Designing a minibinder against the gliding motility lipoprotein GldD

The target was gliding motility lipoprotein GldD from Polaribacter sp. SA4-12, possibly a single domain of it.

Target sequence: MIFSCASINQNSIKKDGAFEKLDSLKKTKRIINYSVKIDGKNWLSHNKITPEFGALYYYIKVAGDSVPSNYSTVSINIHSNRVNKGWQKPISIEDYLERFVKLKGKYKDFKNNIIDIKHTRYGKSYLVKFKDIRTYNYTNASFLFFYKNYGYAIEYSALDNYYDVFLSEVEKIVQSFKVEEK

Starting minibinder: PTDDEREFALEMLLNEILVDYLKPKHHGIFTKADLKRLAQEDADWYNKNYGLDVDADAVIKAFE

Here is the predicted structure of the unmutated complex.
Amino acid sequence: MIFSCASINQNSIKKDGAFEKLDSLKKTKRIINYSVKIDGKNWLSHNKITPEFGALYYYIKVAGDSVPSNYSTVSINIHSNRVNKGWQKPISIEDYLERFVKLKGKYKDFKNNIIDIKHTRYGKSYLVKFKDIRTYNYTNASFLFFYKNYGYAIEYSALDNYYDVFLSEVEKIVQSFKVEEK
Amino acid sequence: PTDDEREFALEMLLNEILVDYLKPKHHGIFTKADLKRLAQEDADWYNKNYGLDVDADAVIKAFE
Repeated sequence: MIFSCASINQNSIKKDGAFEKLDSLKKTKRIINYSVKIDGKNWLSHNKITPEFGALYYYIKVAGDSVPSNYSTVSINIHSNRVNKGWQKPISIEDYLERFVKLKGKYKDFKNNIIDIKHTRYGKSYLVKFKDIRTYNYTNASFLFFYKNYGYAIEYSALDNYYDVFLSEVEKIVQSFKVEEK
Repeated sequence: PTDDEREFALEMLLNEILVDYLKPKHHGIFTKADLKRLAQEDADWYNKNYGLDVDADAVIKAFE
């Protein structure tokens, strides 16, 4: 691979670079297919989102939850990212965790609470808990897995007083996660 | 941040903007105005902390 085009200086990732990256993603249609076991009678979904961006979305809206109808009571967002480390050491889940947690710094009062967890298929994993109060009072739990140089995240977001109500079900959904080989 | 870290951040930001904004039938995520505001706030944060130059509105328009 000719690295000179990809190894550009710090000022080279600009609007044009983002547009080229977006256009490349649309053209490749290269998707890691993954699935969860989720009760379709309880959880609503929008299945029109293309897997090229590695995002699936499920939500529940509880009547009387004190937020507007266009805000979910709880939701699950599932996505993936390739983790690269150049020519250096083998890539690990700790590399993914570090990058993921740094991006959560966008939440002004982010206080990470990283908990070691275990996934039945993917082994050593992490739970990152944090608050998102940019709209309403949400508690988020991001379940992170790593498989074949991809980081996967199942991000549970819940209004504070509903977080515990659905947590056990969400944990079962998390354990059902698997990457589908094509 | 390294080039690899910037690439990861850019891809995450694009995913966040496109996934959240292009789900207009998500009854219960955000209003369209909220989505635009949060998308640009995220882009501003990524731009500042990772040296990116992303315009959230341009990304959305390019995908429409």

All structures and binding effects described here were predicted by computation, not measured in a laboratory.

The first candidate carried F8D. In the binder's first helix, Phe8 had packed against target Asn81, Tyr96, Arg99 and Leu103. The candidate was predicted to bind far worse than the starting design, which remained the incumbent. No reliable pose emerged, but a short, charged aspartate probably could not cover the surface that the aromatic ring had covered.

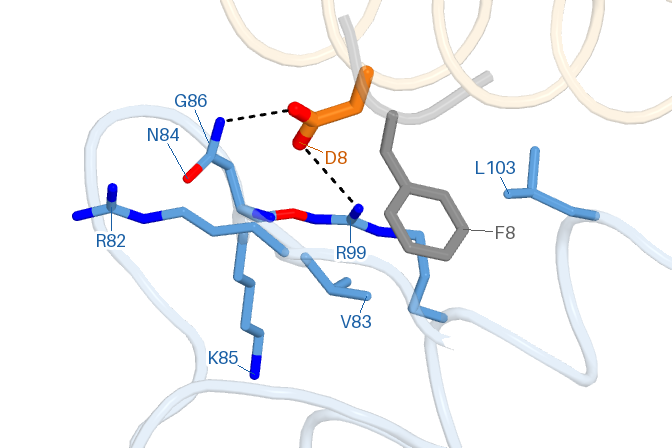
F8D near target Val83, Arg99 and Leu103, with the old side chain in gray, the new one in orange and target residues in blue. Dashes in these pictures mark polar contacts in a single prediction; the description keeps to bonds found in a majority of the models.

F8M+L14F replaced the same ring along with Leu14, which lay against target Lys21 from the same binder helix. This pair was expected to give a weaker binder. The pose shifted, Met8 kept only target Arg99, and Phe14 met target Leu22 and Lys26. A flexible hydrophobic chain seemed a poor substitute for the ring, although Phe14 may have shared the blame.

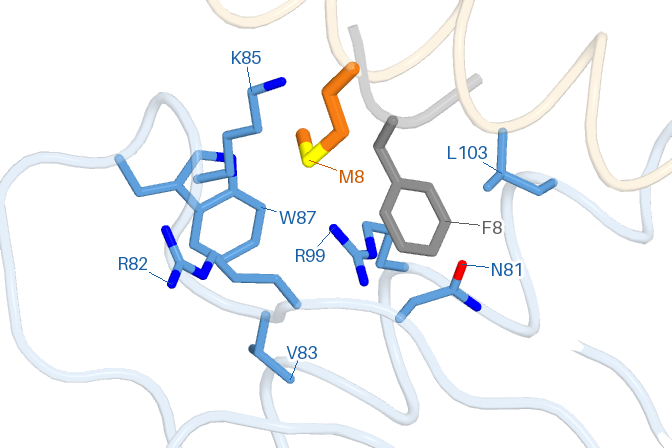
F8M beside target Asn81, Arg99 and Leu103.

In G28S+D42H, the binder's loop residue Gly28 had grazed target Ser69 and Asn70, while Asp42 in the second helix had formed salt bridges with target Lys106 and Arg134. The changes were predicted to destabilize the complex. In a shifted pose, Ser28 found no lasting contact and His42 only hydrogen-bonded to Lys106. Removing a negative charge between basic residues was a plausible cause, though the loop change was not tested separately.

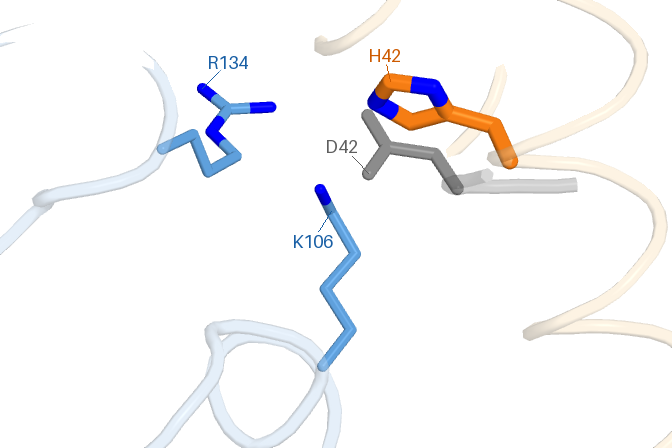
D42H with target Lys106 and Arg134.

M12H+H27N altered Met12, which packed from the first helix against target His79 and Leu103, and the loop residue His27, which brushed target Tyr59, Ser69 and Asn70. Together they were predicted to be harmless but no real help, so the incumbent stayed. His12 packed against target Phe100 and Leu103, and Asn27 hydrogen-bonded to the backbone of target Ser69. Histidine's ring apparently could take over much of methionine's packing.

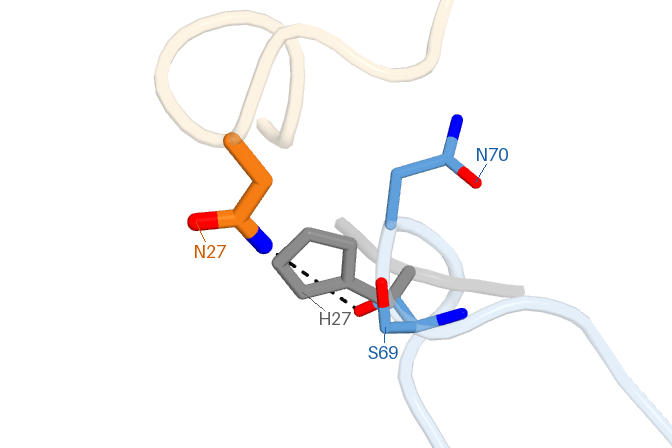
H27N near target Ser69 and Asn70, with the old binder overlaid on the new pose.

Next came L10E+R37T. Binder Leu10, in the first helix, had rested on target Ala18 and Lys21, and Arg37, in the second, had only skimmed target Arg134 and Thr135. Binding was predicted to be worse. Glu10 made little contact, Thr37 made none that lasted, and binder Glu7 lost its salt bridge to Lys21. The target helix may have needed a nonpolar partner more than another acid, but either change could have contributed.

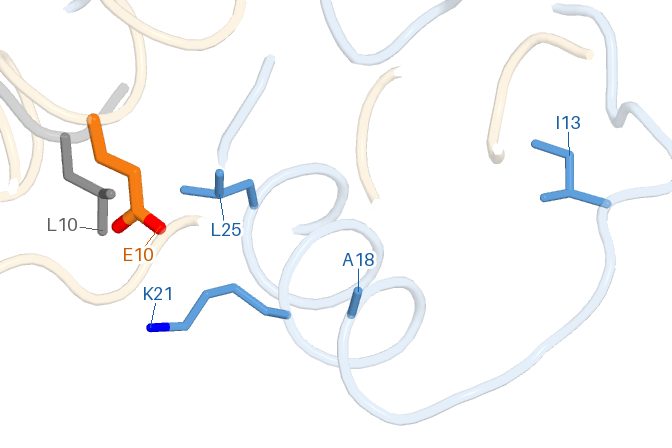
L10E facing target Ala18, Lys21 and Leu25.

T31I changed a binder loop residue that had made only glancing contact with target Asn70. It was predicted to stabilize the complex, and this candidate became the incumbent. Ile31 packed against Asn70, and binder His26 gained contact with target Ile49. Isoleucine is branched like threonine but larger and nonpolar, which probably let the loop sit more snugly.

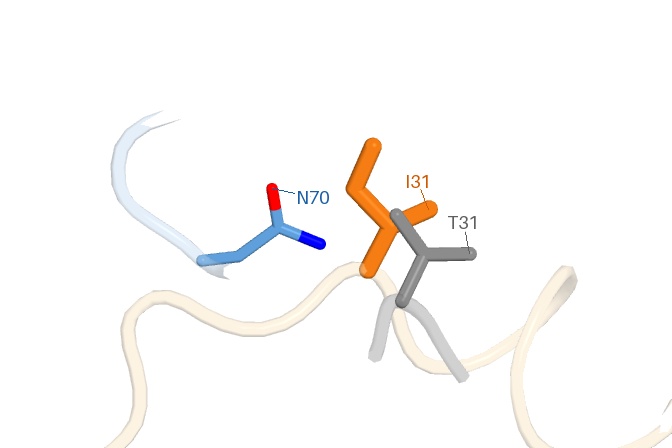
T31I next to target Asn70.

P24Y+H27N was added to that design. Pro24, late in the binder's first helix, had no steady target contact, and His27 now packed against target His46. The result was expected to be a stronger binder, and both changes were carried forward. Tyr24 remained off the target and Asn27 only brushed target Ser69 and Asn70, but binder Asn15 gained hydrogen bonds to target Asn81 and the Ser80 backbone. Replacing proline may have relaxed the helix, although neither change was tested alone.

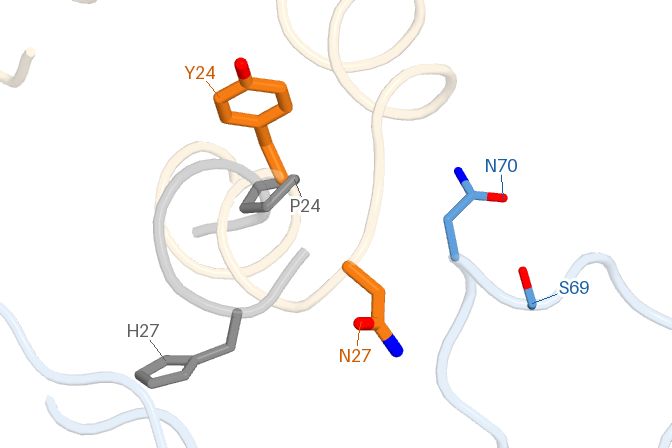
H27N and P24Y with target Ser69 and Asn70, the old binder superimposed on the new pose.

W45Q replaced a tryptophan in the binder's second helix that lay across target Leu103, Gly105 and Lys106. The prediction was for much worse binding. Gln45 retained only Lys106, and binder Asp42 stopped packing against that lysine. The broad indole ring had probably shielded the leucine and the lysine's hydrocarbon stem in a way that a narrow, polar side chain could not.

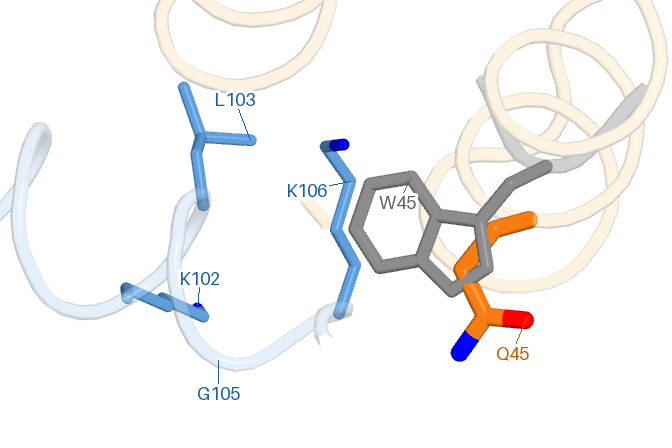
W45Q against target Leu103, Gly105 and Lys106.

With D53Y, the change fell in the binder loop after the second helix, where Asp53 lightly touched target Lys14 and Gly17. It was predicted to be harmful. Tyr53 did pack against Lys14, but binder Phe8 lost target Val83, and binder Asn15 lost its hydrogen bonds to target Ser80 and Asn81. Extra bulk at the edge may have disturbed more useful contacts elsewhere.

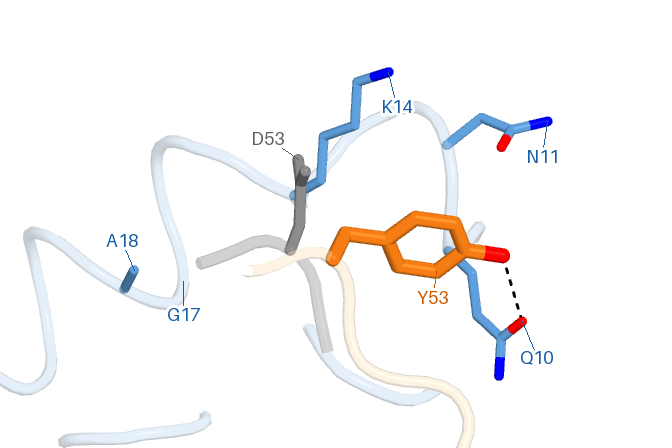
D53Y near target Lys14, Gly17 and Ala18.

K23P+D34S removed Lys23, which packed from the first helix against target Tyr57, and Asp34, which hydrogen-bonded from the second helix to target Tyr71. The candidate was expected to be a weaker binder. Pro23 reached target Asn70 and Tyr71 in a shifted pose, Ser34 had no steady partner, and binder Glu5 lost its salt bridge to target Lys102. Strain from a helical proline or loss of the aspartate's bond could each have been responsible.

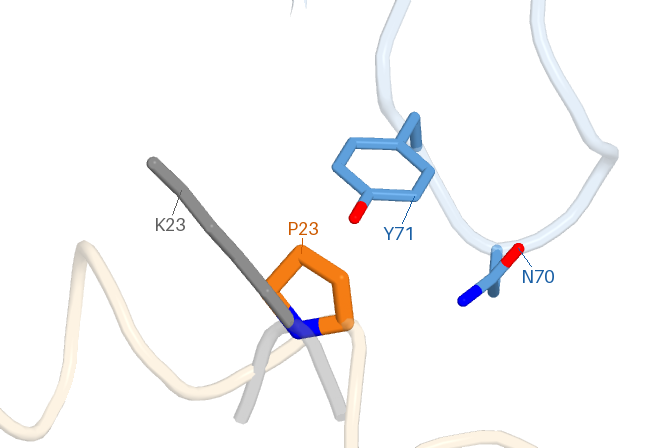
K23P by target Asn70 and Tyr71, with the old binder laid over the new pose.

E11N shortened and neutralized a first-helix residue that had hydrogen-bonded to the backbone of target Arg82. Predicted binding was about the same, and the incumbent was retained. Asn11 hydrogen-bonded to target Asn81, while binder Asn15 lost its bond to that residue. Polar contacts seemed simply to have been traded, suggesting that this position did not need a charge in this pose.

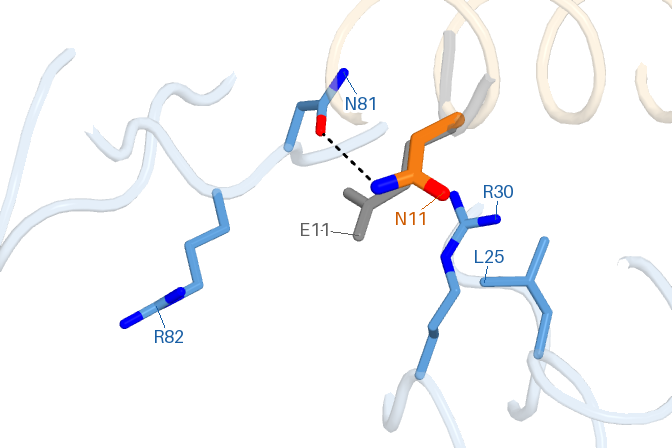
E11N with target Asn81 and Arg82.

F30Y added a hydroxyl to a binder loop residue that was just within reach of target Asn70. The change was predicted to destabilize the complex. Tyr30 touched Asn70 just as lightly, so the local contacts did not explain the result. Farther away, binder Asn15 lost its hydrogen bonds to target Ser80 and Asn81.

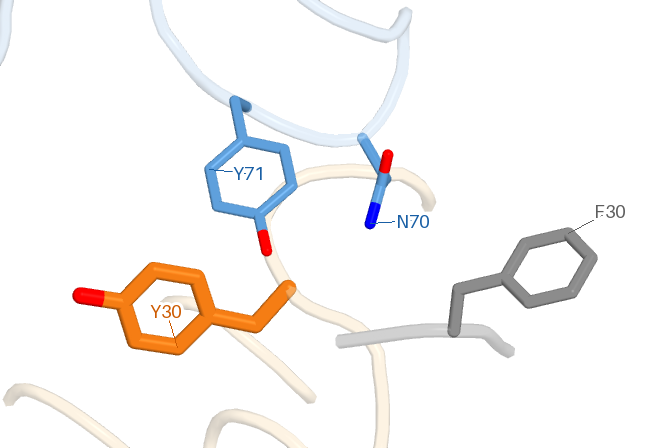
F30Y near target Asn70 and Tyr71, with the old binder placed on the new pose.

D3E+L38E combined a change at Asp3, which had no steady target contact at the start of the first helix, with one at Leu38, which packed from the second helix against target Arg134. This candidate was predicted to bind better and became the incumbent. Glu3 also stayed clear of the target. Glu38 kept the packing and added a salt bridge to Arg134 and hydrogen bonds to Arg134 and target Thr135, despite lying near the acidic target Asp132. The pose shifted, bringing binder Ile29 against target Tyr136 and Leu159, with a backbone hydrogen bond to the tyrosine. Charge pairing at position 38 was the likelier source of the gain, though it was not isolated.

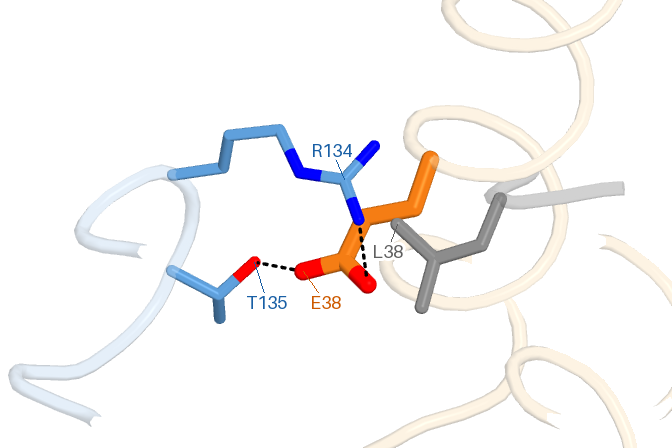
L38E beside target Arg134 and Thr135.

W45D returned to the binder's tryptophan, which in the new incumbent covered target Leu103 and Lys106. The candidate was expected to be a far weaker binder. Asp45 touched only Lys106, without a salt bridge, and binder Ile29 lost target Tyr136 and Leu159. As with glutamine, the leucine contact vanished, suggesting that nonpolar coverage mattered more here than a charge opposite to the lysine's.

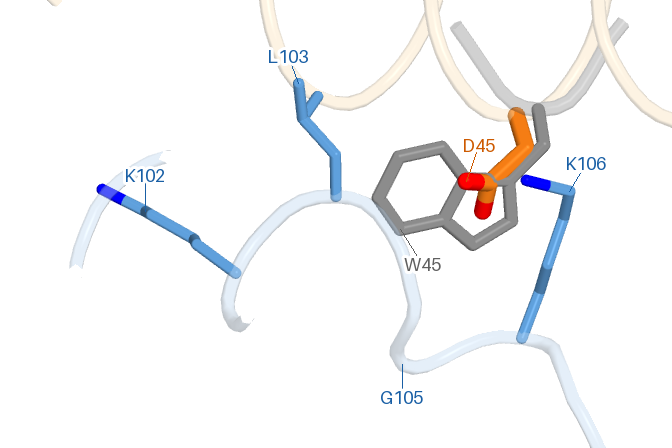
W45D with target Leu103, Gly105 and Lys106.

E38W exchanged the binder glutamate that was bonded to target Arg134 and Thr135 for a large aromatic residue. It was predicted to be very harmful. Trp38 packed against target Tyr71, Arg134 and Thr135, but the salt bridge and hydrogen bonds disappeared, as did binder Ile29's bond to target Tyr136. With leucine also having belonged to a design predicted to be weaker, this target loop appeared to prefer an acidic partner to hydrophobic bulk.

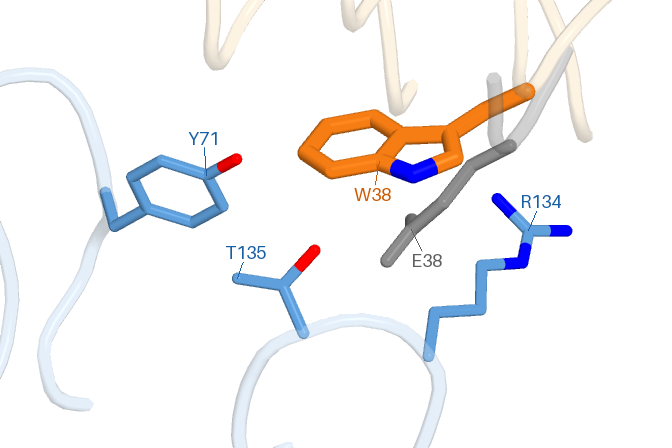
E38W among target Tyr71, Arg134 and Thr135.

M12E+D34F changed binder Met12, now packed against target Phe100 and Leu103, and Asp34, now against target Thr135. The pair was predicted to destabilize the complex severely. Glu12 hydrogen-bonded to target His79 but lost Phe100 and lay near the like charge of target Glu155. Phe34 hardly reached target Tyr71, and binder His26 lost its hydrogen bond to target His46. Placing an acid in a partly hydrophobic site was probably costly, although Phe34 may have added to the damage.

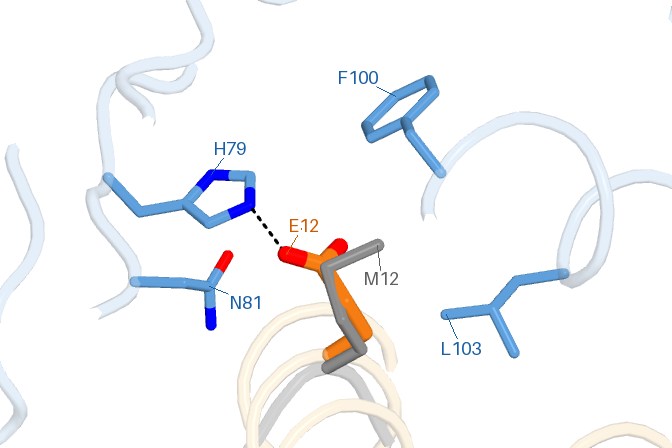
M12E near target His79, Phe100 and Leu103.

In D42I+F63L, the binder gave up Asp42, salt-bridged to target Lys106 and Arg134, and the third-helix Phe63, packed against target Leu22 and Phe53. Worse binding was predicted. Ile42 contacted target Tyr107 instead, and the smaller Leu63 kept only Phe53. The outcome echoed the candidate with His42 and pointed again to the value of an acid there, but both candidates carried a second change.

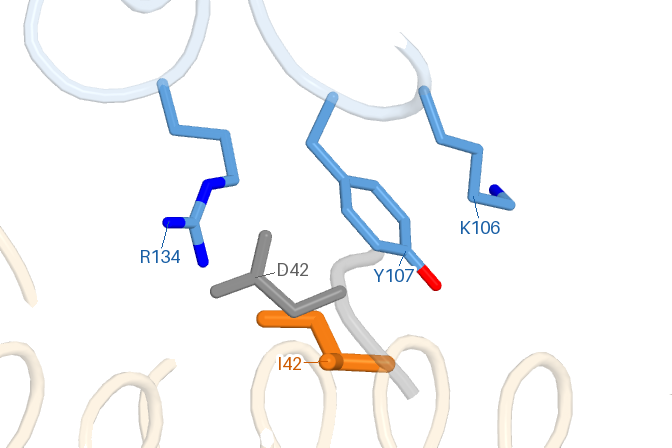
D42I with target Lys106, Tyr107 and Arg134.

M12K+K23N replaced binder Met12, against target Phe100 and Leu103, and Lys23, which now sat near the like charge of target Arg134. This candidate was predicted to bind much worse. Lys12 kept the packing and formed a salt bridge with target Glu155, but lay close to target Lys104. Asn23 hydrogen-bonded to target Tyr57, while binder Ile29 lost target Tyr136 and Leu159. Position 12 may have been ill suited to either charge, since histidine had seemed acceptable, though none of these substitutions was tested alone.

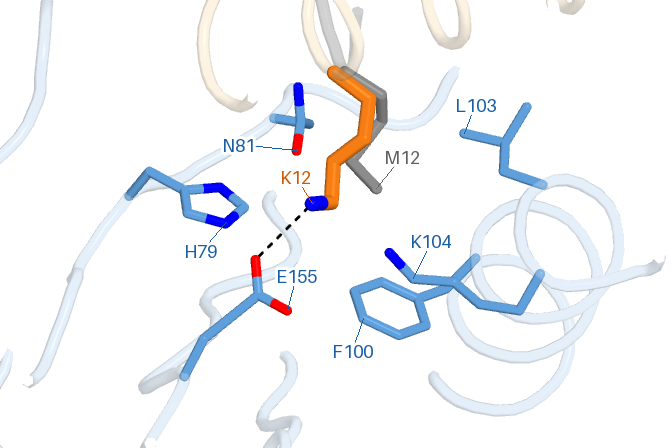
M12K among target Phe100, Leu103, Lys104 and Glu155.

The best design overall carried D3E+P24Y+H27N+T31I+L38E. It was predicted to bind far better than the starting design, with a confidently modelled interface.

Final sequence: PTEDEREFALEMLLNEILVDYLKYKHNGIFIKADLKREAQEDADWYNKNYGLDVDADAVIKAFE

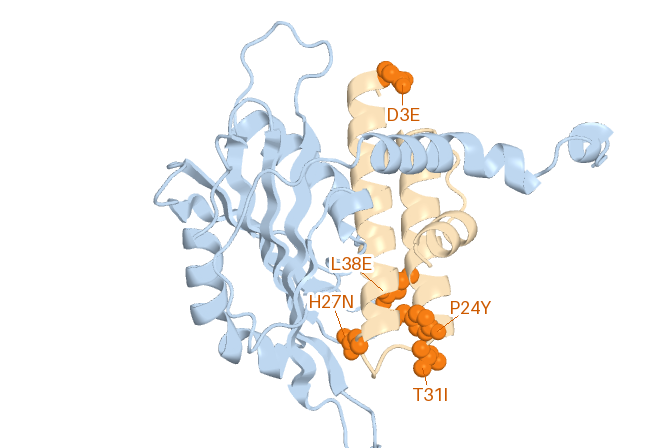
The final complex, with the target in pale blue, the binder in pale orange and side chains that differ from the start as orange spheres.

The predictions favored a binder that covered target Leu103 and its neighbors with large hydrophobic side chains. Phe8 and Trp45 had the clearest support, and an uncharged residue such as Met12 seemed to suit the site beside target Phe100. Around target Lys106 and Arg134, they favored acids, namely binder Glu38 and probably Asp42. Binder Leu10 and Phe63 supplied further packing near target Lys21, Leu22 and Phe53, though their individual value was less certain.

In the binder's first loop, the predictions favored isoleucine over threonine at position 31 and phenylalanine over tyrosine at 30, along with Tyr24 and Asn27 as a pair. In the final model, Asn27 hydrogen-bonded to target Thr73 and Tyr138, Gly28 and Ile29 paired with the backbone of target Tyr71, and Ile29 bonded to target Tyr136, a link lost in several candidates predicted to be weaker. They disfavored smaller polar residues at binder positions 8 and 45, aromatic replacements at 38 and 53, and, more tentatively, a charge at 12 or a proline at 23. A new local contact was seldom enough when established contacts were lost elsewhere.